A binder for this site must cover small nonpolar patches on a helical surface while accommodating the arginines, lysines and carboxylates around them. The target is a pectinesterase inhibitor domain-containing protein from Sesamum.

Target sequence: MRSIRFITSIFFIAITFSNNLTPFITYAASEPNKNVTKEFITGICTKTSNPSLCLDVLKDLIGHPLASTTFSTLVVRPMTAAESRARRTHKMLQDMYRGLIDPSSEVRDRYQRCLLGYDDVIKFLANAKRYMRKNNDKQVKTYASSAMKRADSCDKSFARPPQEPLPLRNANQKFKDLCNIIVVICNKK

The starting design, a 66-residue minibinder: MKEILKKILDTLFDMEDAALLHYLGVVFDDEDRGGATEESRAIRKADNDRANEIGAMIEAVREALK

The two are predicted to dock like this:
């Protein structure tokens, strides 16, 4: 980098993308200073099934420059959380299934339905992630919704006693709540 | 030309995923503990800043691919 003109050109480009580096305030006529607000994140999270979880996942985006904030920027956090939780829940189900002592065929079938459901969840989230990287909100919503339905079906397989183990019910609910964050973001476009 | 940018984009996606997995791990550990510590806030900020920097690079590469 030999020329002062090249340095200043690169610096000006960086300033127009960086909304919080205001030593060059004379360029404020474009809107380089707009950031993700608390009101924007709260506006998403209040529409979700679990606003507290949504805030845990999204609140650290407050202050992120709007010029570099896209659909993918918002969705990648709940998507990564959902993918991680799906794998943990699948492992929990495998451990629970292997640990059954003299189960009835009905109880065994419930765990098998949940395991098959989370096999599908993992595939659906892989597809949703691919479409997220293409900023395709419609396909992301489709696959996230399908994944959420599989977790709900797992819960519903425990309609009769014995009661669903509390760890499994809590895992399914957290997963559904994470998918709901994705769906709510998809609805805002 | 576009093949190199697509390869860079794939690498940036992998880097973003890794940063966010670490970040979300700390977020959920704080939830399980019942609150953040001074140390966990610092780690979350660093991970968050890194994920946002990678995200900005991703968007720049996407723009270049248009």
């Amino acid at each position: 980098m030999r020329s002062i003109r090249f340095i200043t050109s690169i610096f000006f480009i960086a300033i127009t993308f960086s909304n919080n580096l205001t030593p060059f305030i004379t360029y404020a006529a474009s809107e380089p200073n707009k950031n993700v607000t608390k009101e924007f994140i709260t506006g998403i999270c209040t529409k979700t099934s679990n606003p507290s979880l949504c805030l845990d996942v999204l609140k650290d985006l407050i202050g992120h420059p709007l010029a570099s904030t896209t659909f993918s920027t918002l969705v990648v956090r709940p998507m990564t959380a959902a993918e991680s939780r799906a794998r943990r829940t699948h492992k929990m189900l495998q451990d629970m299934y292997r640990g059954l002592i003299d189960p009835s065929s009905e109880v065994r079938d419930r765990y098998q339905r949940c395991l098959l459901g989370y096999d599908d969840v993992i595939k659906f989230l892989a597809n949703a992630k691919r479409y997220m990287r293409k900023n395709n909100d419609k396909q992301v919503k489709t696959y996230a919704s399908s994944a959420m339905k599989r977790a709900d079906s797992c819960d519903k397989s425990f309609a009769r006693p014995p009661q669903e183990p509390l760890p499994l019910r809590n895992a399914n609910q957290k997963f559904k709540d994470l998918c709901n964050i994705i769906v709510v973001i998809c609805n805002k476009k | 030309m576009k093949e190199i940018l697509k390869k860079i984009l794939d690498t940036l996606f992998d880097m973003e995923d890794a940063a966010l997995l670490h970040y979300l791990g700390v977020v959920f550990d704080d939830e399980d503990r019942g609150g953040a510590t001074e140390e966990s806030r610092a780690i979350r900020k660093a991970d968050n800043d890194r994920a946002n920097e990678i995200g900005a690079m991703i968007e720049a590469v996407r723009e270049a691919l248009k």

Binder helix 1 lays Leu20 and Leu24 against target Thr80 and its neighbors, while helix 2 offers polar groups to target Asp60, Thr70 and Arg77. All structures and binding outcomes here are computed, not measured. Each round mutates the parent, meaning the best binder so far.

## Round 1

Glu16→Gln with Gly55→Ala: keep or toss?

Prediction: Keep; binding improves, and this becomes the parent. Gln16 rests against target Val76 as glutamate did, while position 55 makes no lasting target contact either way. A neutral amide may suit the valine better, and alanine may steady helix 2, but their contributions cannot be separated.

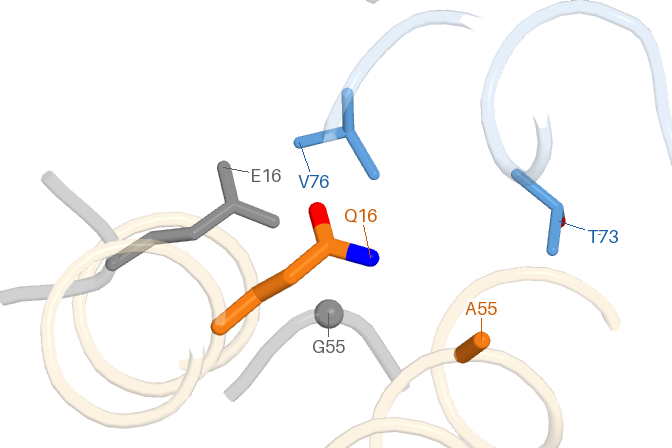
Glu16→Gln and Gly55→Ala with target Thr73 and Val76; old side chains are gray, new ones orange and target residues blue. The close-ups each come from a single predicted structure, whose polar contacts are dashed; only those that persist from model to model count as bonds in the text.

## Round 2

Would Asn48→Gln with Asn52→Phe hurt binding?

Prediction: Yes, badly. Both asparagines hydrogen-bond to target His64 and Arg77. Gln48 bonds only to target Asp60, and Phe52 lies against target Asp60, Leu61 and His64. The binder shifts, losing helix 1 contacts with target Leu53, Asp56 and Val57. Added bulk seems a poor substitute for this polar network.

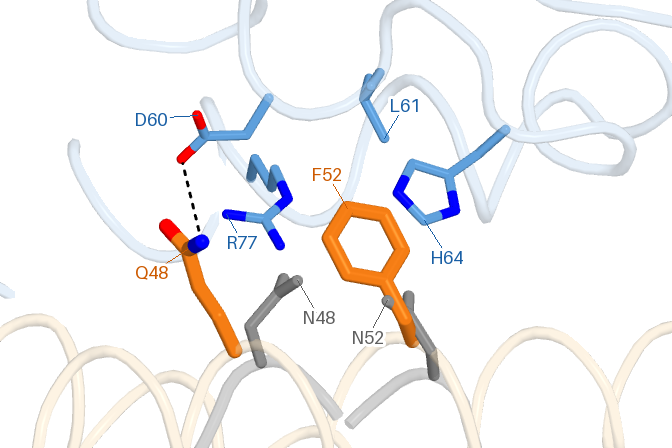
Asn48→Gln and Asn52→Phe with target Asp60, Leu61, His64 and Arg77.

## Round 3

Rate Asn48→Ser: helps, hurts or neutral?

Prediction: Hurts, by a wide margin. Serine keeps hydrogen bonds to the target's Asp60 backbone and Arg77 but loses the His64 bond and the packing against Asp60. Binder Val27 and Phe28 also lose contacts as the pose moves, so the cost may extend beyond the mutated site.

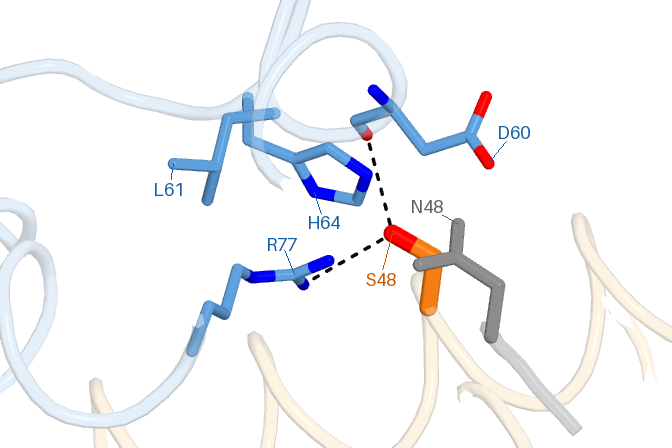
Asn48→Ser with target Asp60, Leu61, His64 and Arg77.

## Round 4

Where does Asp17→His with Glu63→Ala stand relative to the parent?

Prediction: Level, so the parent stays. His17 gives up salt bridges to target Lys129 and Arg133 for glancing contacts, and Ala63 loses a faint touch on target Thr22. The contacts do not explain why losing the bridges costs so little.

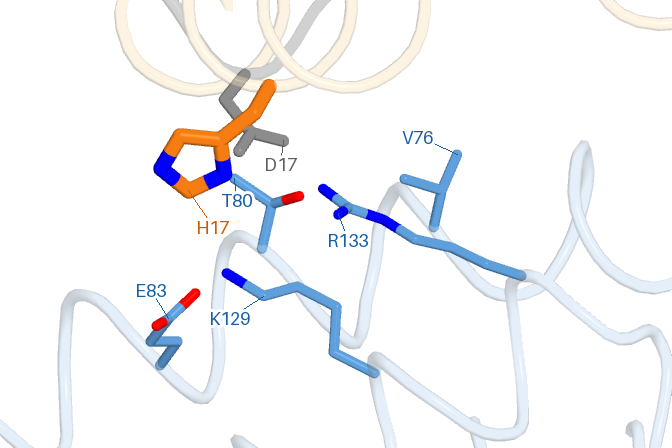
Asp17→His with target Val76, Thr80, Glu83, Lys129 and Arg133.

## Round 5

Phe28→Tyr, Asn48→Ser and Ala60→Glu: keep or toss?

Prediction: Keep; binding improves, and all three carry forward. The ring at 28 leaves target Leu53, Val57, Ala81 and Lys174 for Ser84 and Arg88, a more polar setting that may suit tyrosine. Ser48 hydrogen-bonds to target Asp60 and Arg77, while Glu60 has no steady partner.

In the shifted pose, binder Asp32 gains a salt bridge to target Arg88, while binder Tyr23 and Val27 loosen from target Asp60 and Asp56. Ser48 alone is harmful in round 3, so its effect apparently depends on its company.

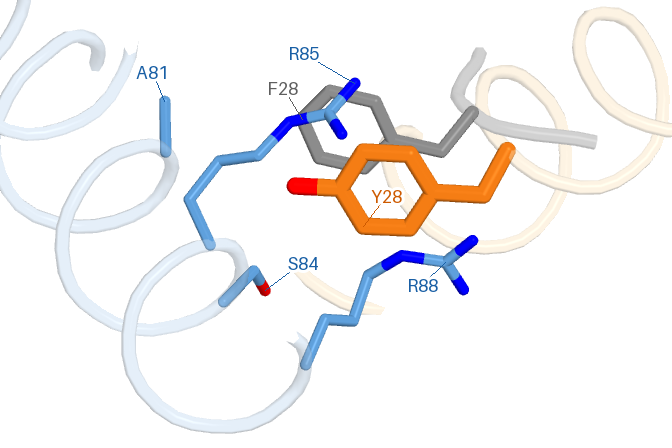
Phe28→Tyr with target Ala81, Ser84, Arg85 and Arg88, the old binder overlaid on the new pose.

## Round 6

Would Gln16→Glu, Ser48→Arg and Glu59→Ala together weaken binding?

Prediction: Yes, greatly. Position 16 still meets target Val76, but Arg48 lacks serine's hydrogen bonds to target Asp60 and Arg77, and Ala59 cannot make the side-chain bond to target Thr70. Placing a long cation near target Arg77 may add to the cost, though no mutation is isolated.

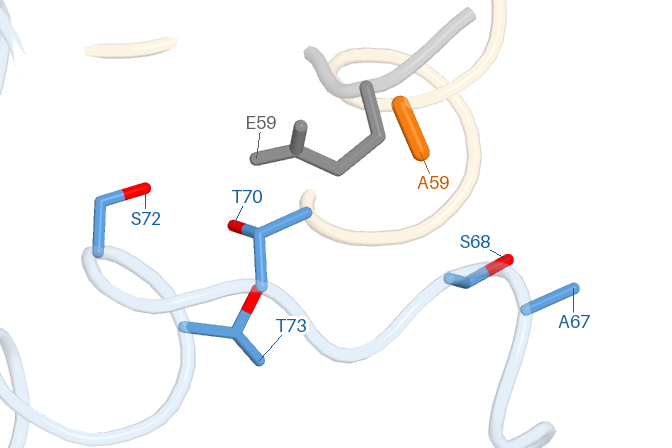
Glu59→Ala with target Ala67, Ser68, Thr70, Ser72 and Thr73.

## Round 7

Does Phe13→His help, hurt or do neither?

Prediction: It hurts severely. Phe13 lies against target Arg133, whereas the histidine variant cannot be placed reliably on the target. A smaller, more polar ring may be a poorer partner for arginine.

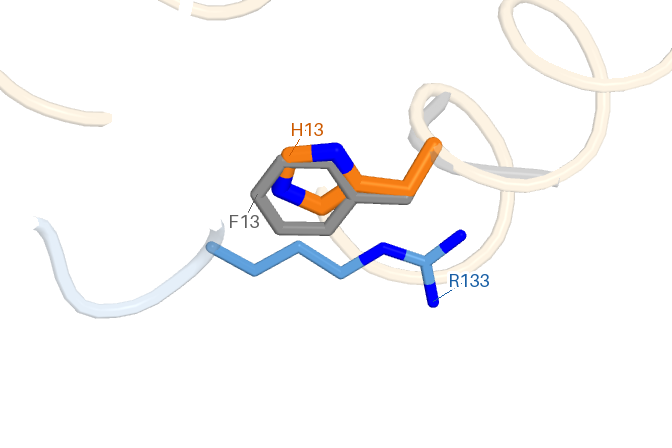
Phe13→His with target Arg133, overlaid on the parent's pose.

## Round 8

Where does Phe13→Ala place against the parent?

Prediction: Far behind. The contact with target Arg133 disappears, and the binder adopts a different pose, with Ala13 grazing target Ile101 and Asp102. This suggests that the phenyl ring helps locate the whole binder.

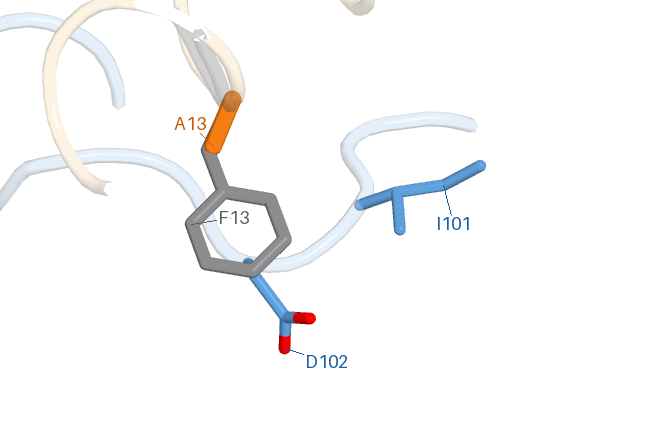
Phe13→Ala with target Ile101 and Asp102, the old binder overlaid on the new pose.

## Round 9

Tyr23→Arg, Asn52→Leu and Ala64→Phe: keep or toss?

Prediction: Toss; binding worsens. Leu52 still contacts target His64 but cannot replace asparagine's hydrogen bonds to the target's Asp60 backbone and Arg77. Positions 23 and 64 make marginal contact at most, before or after, so the lost bonds are a likely but unproven cause.

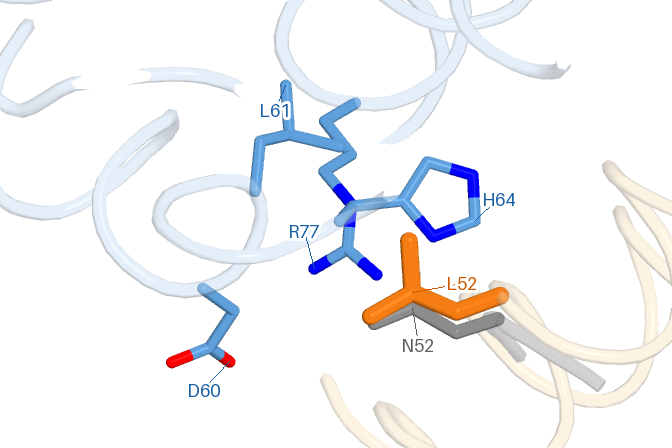
Asn52→Leu with target Asp60, Leu61, His64 and Arg77.

## Round 10

Would Glu60→Gln loosen the binder's hold?

Prediction: No, likely no real effect. Neither side chain engages the target steadily, so the charge appears dispensable. The parent keeps Glu60.

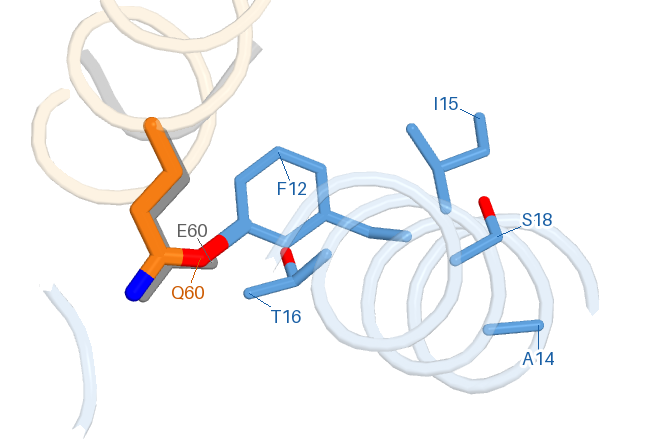
Glu60→Gln with target Phe12, Ala14, Ile15, Thr16 and Ser18.

## Round 11

Rate Leu24→Phe: helps, hurts or neutral?

Prediction: Helps, and the variant becomes the parent. Phenylalanine retains leucine's contacts with target Thr80 and Ala81 and also reaches Arg77. As the pose adjusts, the binder's Gly25 backbone hydrogen-bonds to target Arg88, binder Tyr28 bonds to the target's Ala81 backbone, and binder Asp17 settles against target Lys129. The broader ring probably fills the space over these small target residues better, seating helix 1 more snugly.

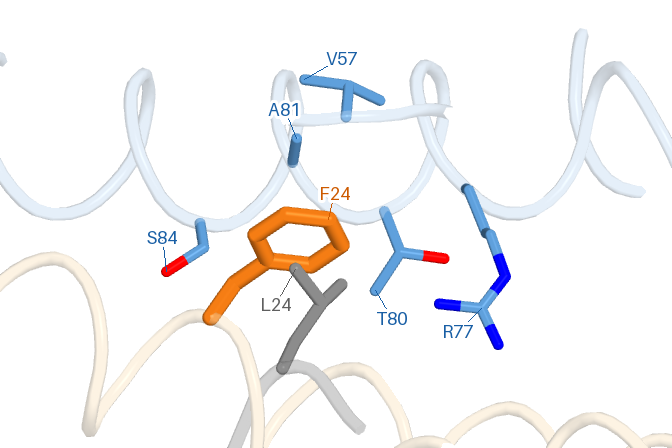
Leu24→Phe with target Val57, Arg77, Thr80, Ala81 and Ser84.

## Round 12

How does Tyr28→Phe with Glu60→Ala compare with the parent?

Prediction: Level, and neither is adopted. Phe28 loses the hydrogen bond to target Ala81 but stays against target Ser84, Arg85 and Arg88; position 60 remains unengaged. With binder Phe24 present, the ring at 28 seems sufficient without its hydroxyl.

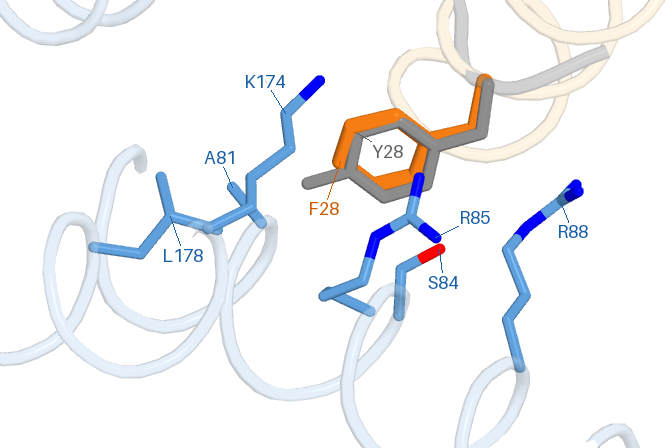
Tyr28→Phe with target Ala81, Ser84, Arg85, Arg88, Lys174 and Leu178.

## Round 13

Asp14→Glu: keep or toss?

Prediction: Either; binding is essentially unaffected, and Asp14 stays. The longer acid loses the salt bridge to target Arg133, perhaps cheaply because binder Asp17 also pairs with that arginine.

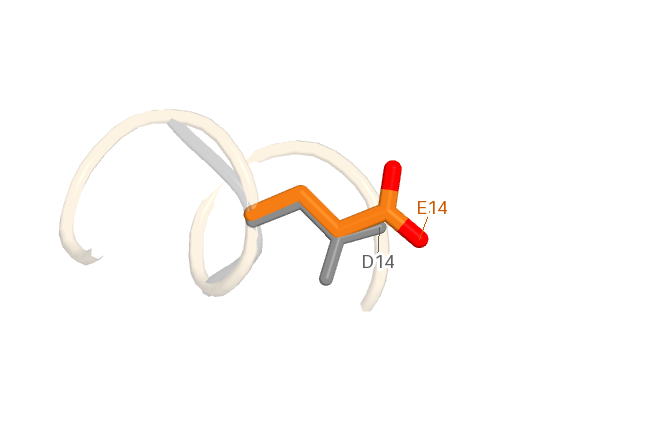
Asp14→Glu, the old binder overlaid on the new pose, with no target residue near enough to draw.

## Round 14

Would Glu59→Trp with Glu60→Ile hurt binding?

Prediction: No, it changes little, and the parent stands. Trp59 trades the hydrogen bond to target Thr70 for one to the target's Ala67 backbone and rests on target Ala28 and Ser68. Ile60 picks up target Phe17. These gains may simply offset the loss.

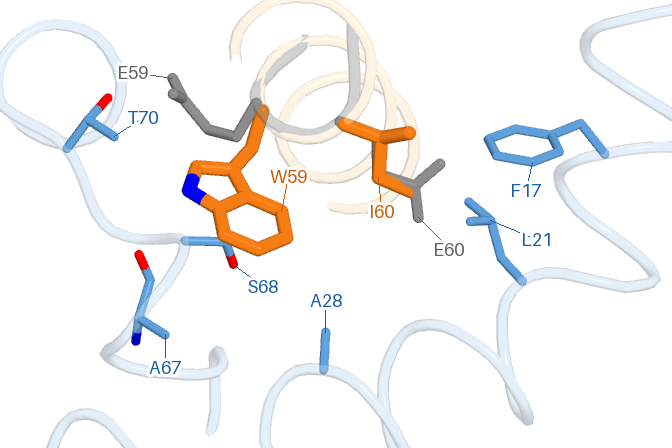
Glu59→Trp and Glu60→Ile with target Phe17, Leu21, Ala28, Ala67, Ser68 and Thr70, the old binder overlaid on the new pose.

## Round 15

Is Phe13→Leu helpful, harmful or neutral?

Prediction: Very harmful. Without the ring that meets target Arg133, no dependable pose emerges. Since leucine is also hydrophobic, greasiness alone seems insufficient. Together with histidine and alanine, it points to a need for a broad, nonpolar aromatic face, possibly for a cation–π interaction.

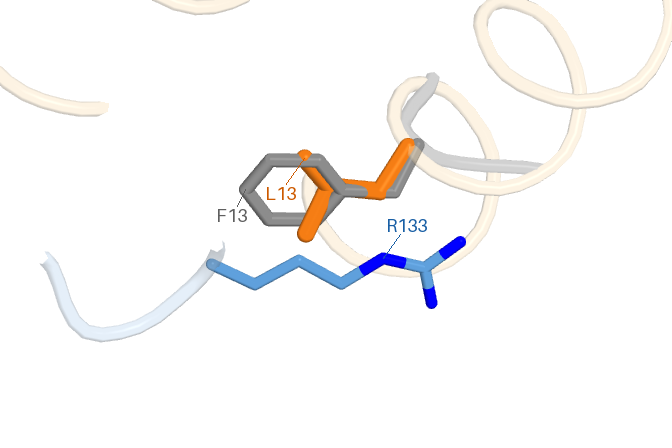
Phe13→Leu with target Arg133, overlaid on the parent's pose.

## Round 16

Where does Asp29→Ala stand relative to the parent?

Prediction: Level, so Asp29 remains. Target Arg88 loses both this salt bridge and its hydrogen bond to binder Gly25. Its other binder partners, Tyr28 and Asp32, may be enough.

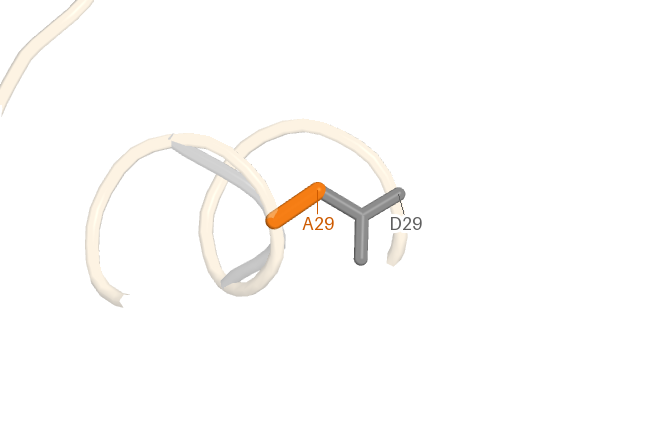
Asp29→Ala, the old binder overlaid on the new pose, with no target residue near enough to draw.

## Round 17

Gln16→His with Asp29→Glu: keep or toss?

Prediction: Toss; binding worsens. His16 still sits against target Val76, while Glu29 only brushes target Arg88 instead of forming a salt bridge. Round 16 tolerates losing that bridge, so histidine's fit or glutamate's extra length may be responsible; the contacts do not decide.

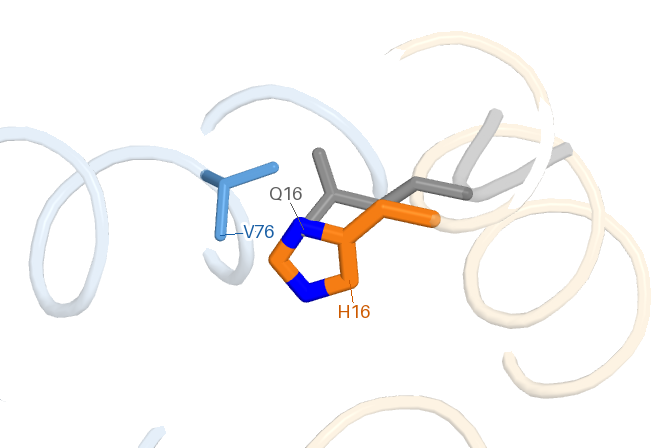
Gln16→His with target Val76.

## What the target wants

The best design comes from round 11 and is predicted to bind far better than the start. It carries Glu16→Gln, Leu24→Phe, Phe28→Tyr, Asn48→Ser, Gly55→Ala and Ala60→Glu.

Its sequence: MKEILKKILDTLFDMQDAALLHYFGVVYDDEDRGGATEESRAIRKADSDRANEIAAMIEEVREALK

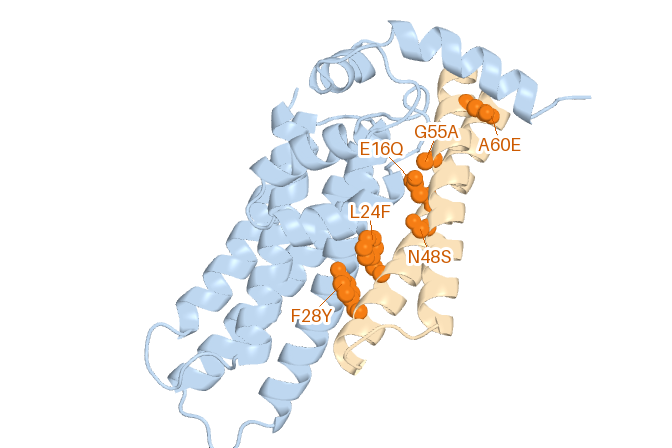
The final complex, with the target pale blue, the binder pale orange and side chains that differ from the start as orange spheres.

On binder helix 1, the predictions favor aromatic rings beside target arginines: Phe13 against Arg133, Phe24 against Arg77, and tyrosine or phenylalanine at 28 against Arg85 and Arg88. Binder Leu20 and Leu21, never varied, cover target Thr80. Gln16 appears to suit target Val76, though it is never tested alone.

On binder helix 2, they favor compact hydrogen-bonding side chains at 48 and 52, facing target Asp60, His64 and Arg77, with Ser48 succeeding only alongside other mutations. The salt bridges from binder positions 14, 17 and 29 each appear expendable, and position 60 is permissive.

The modeled results argue against replacing binder Phe13 with smaller or nonaromatic residues and, less certainly because those mutations come in groups, against long side chains at 48 or hydrophobic ones at 52.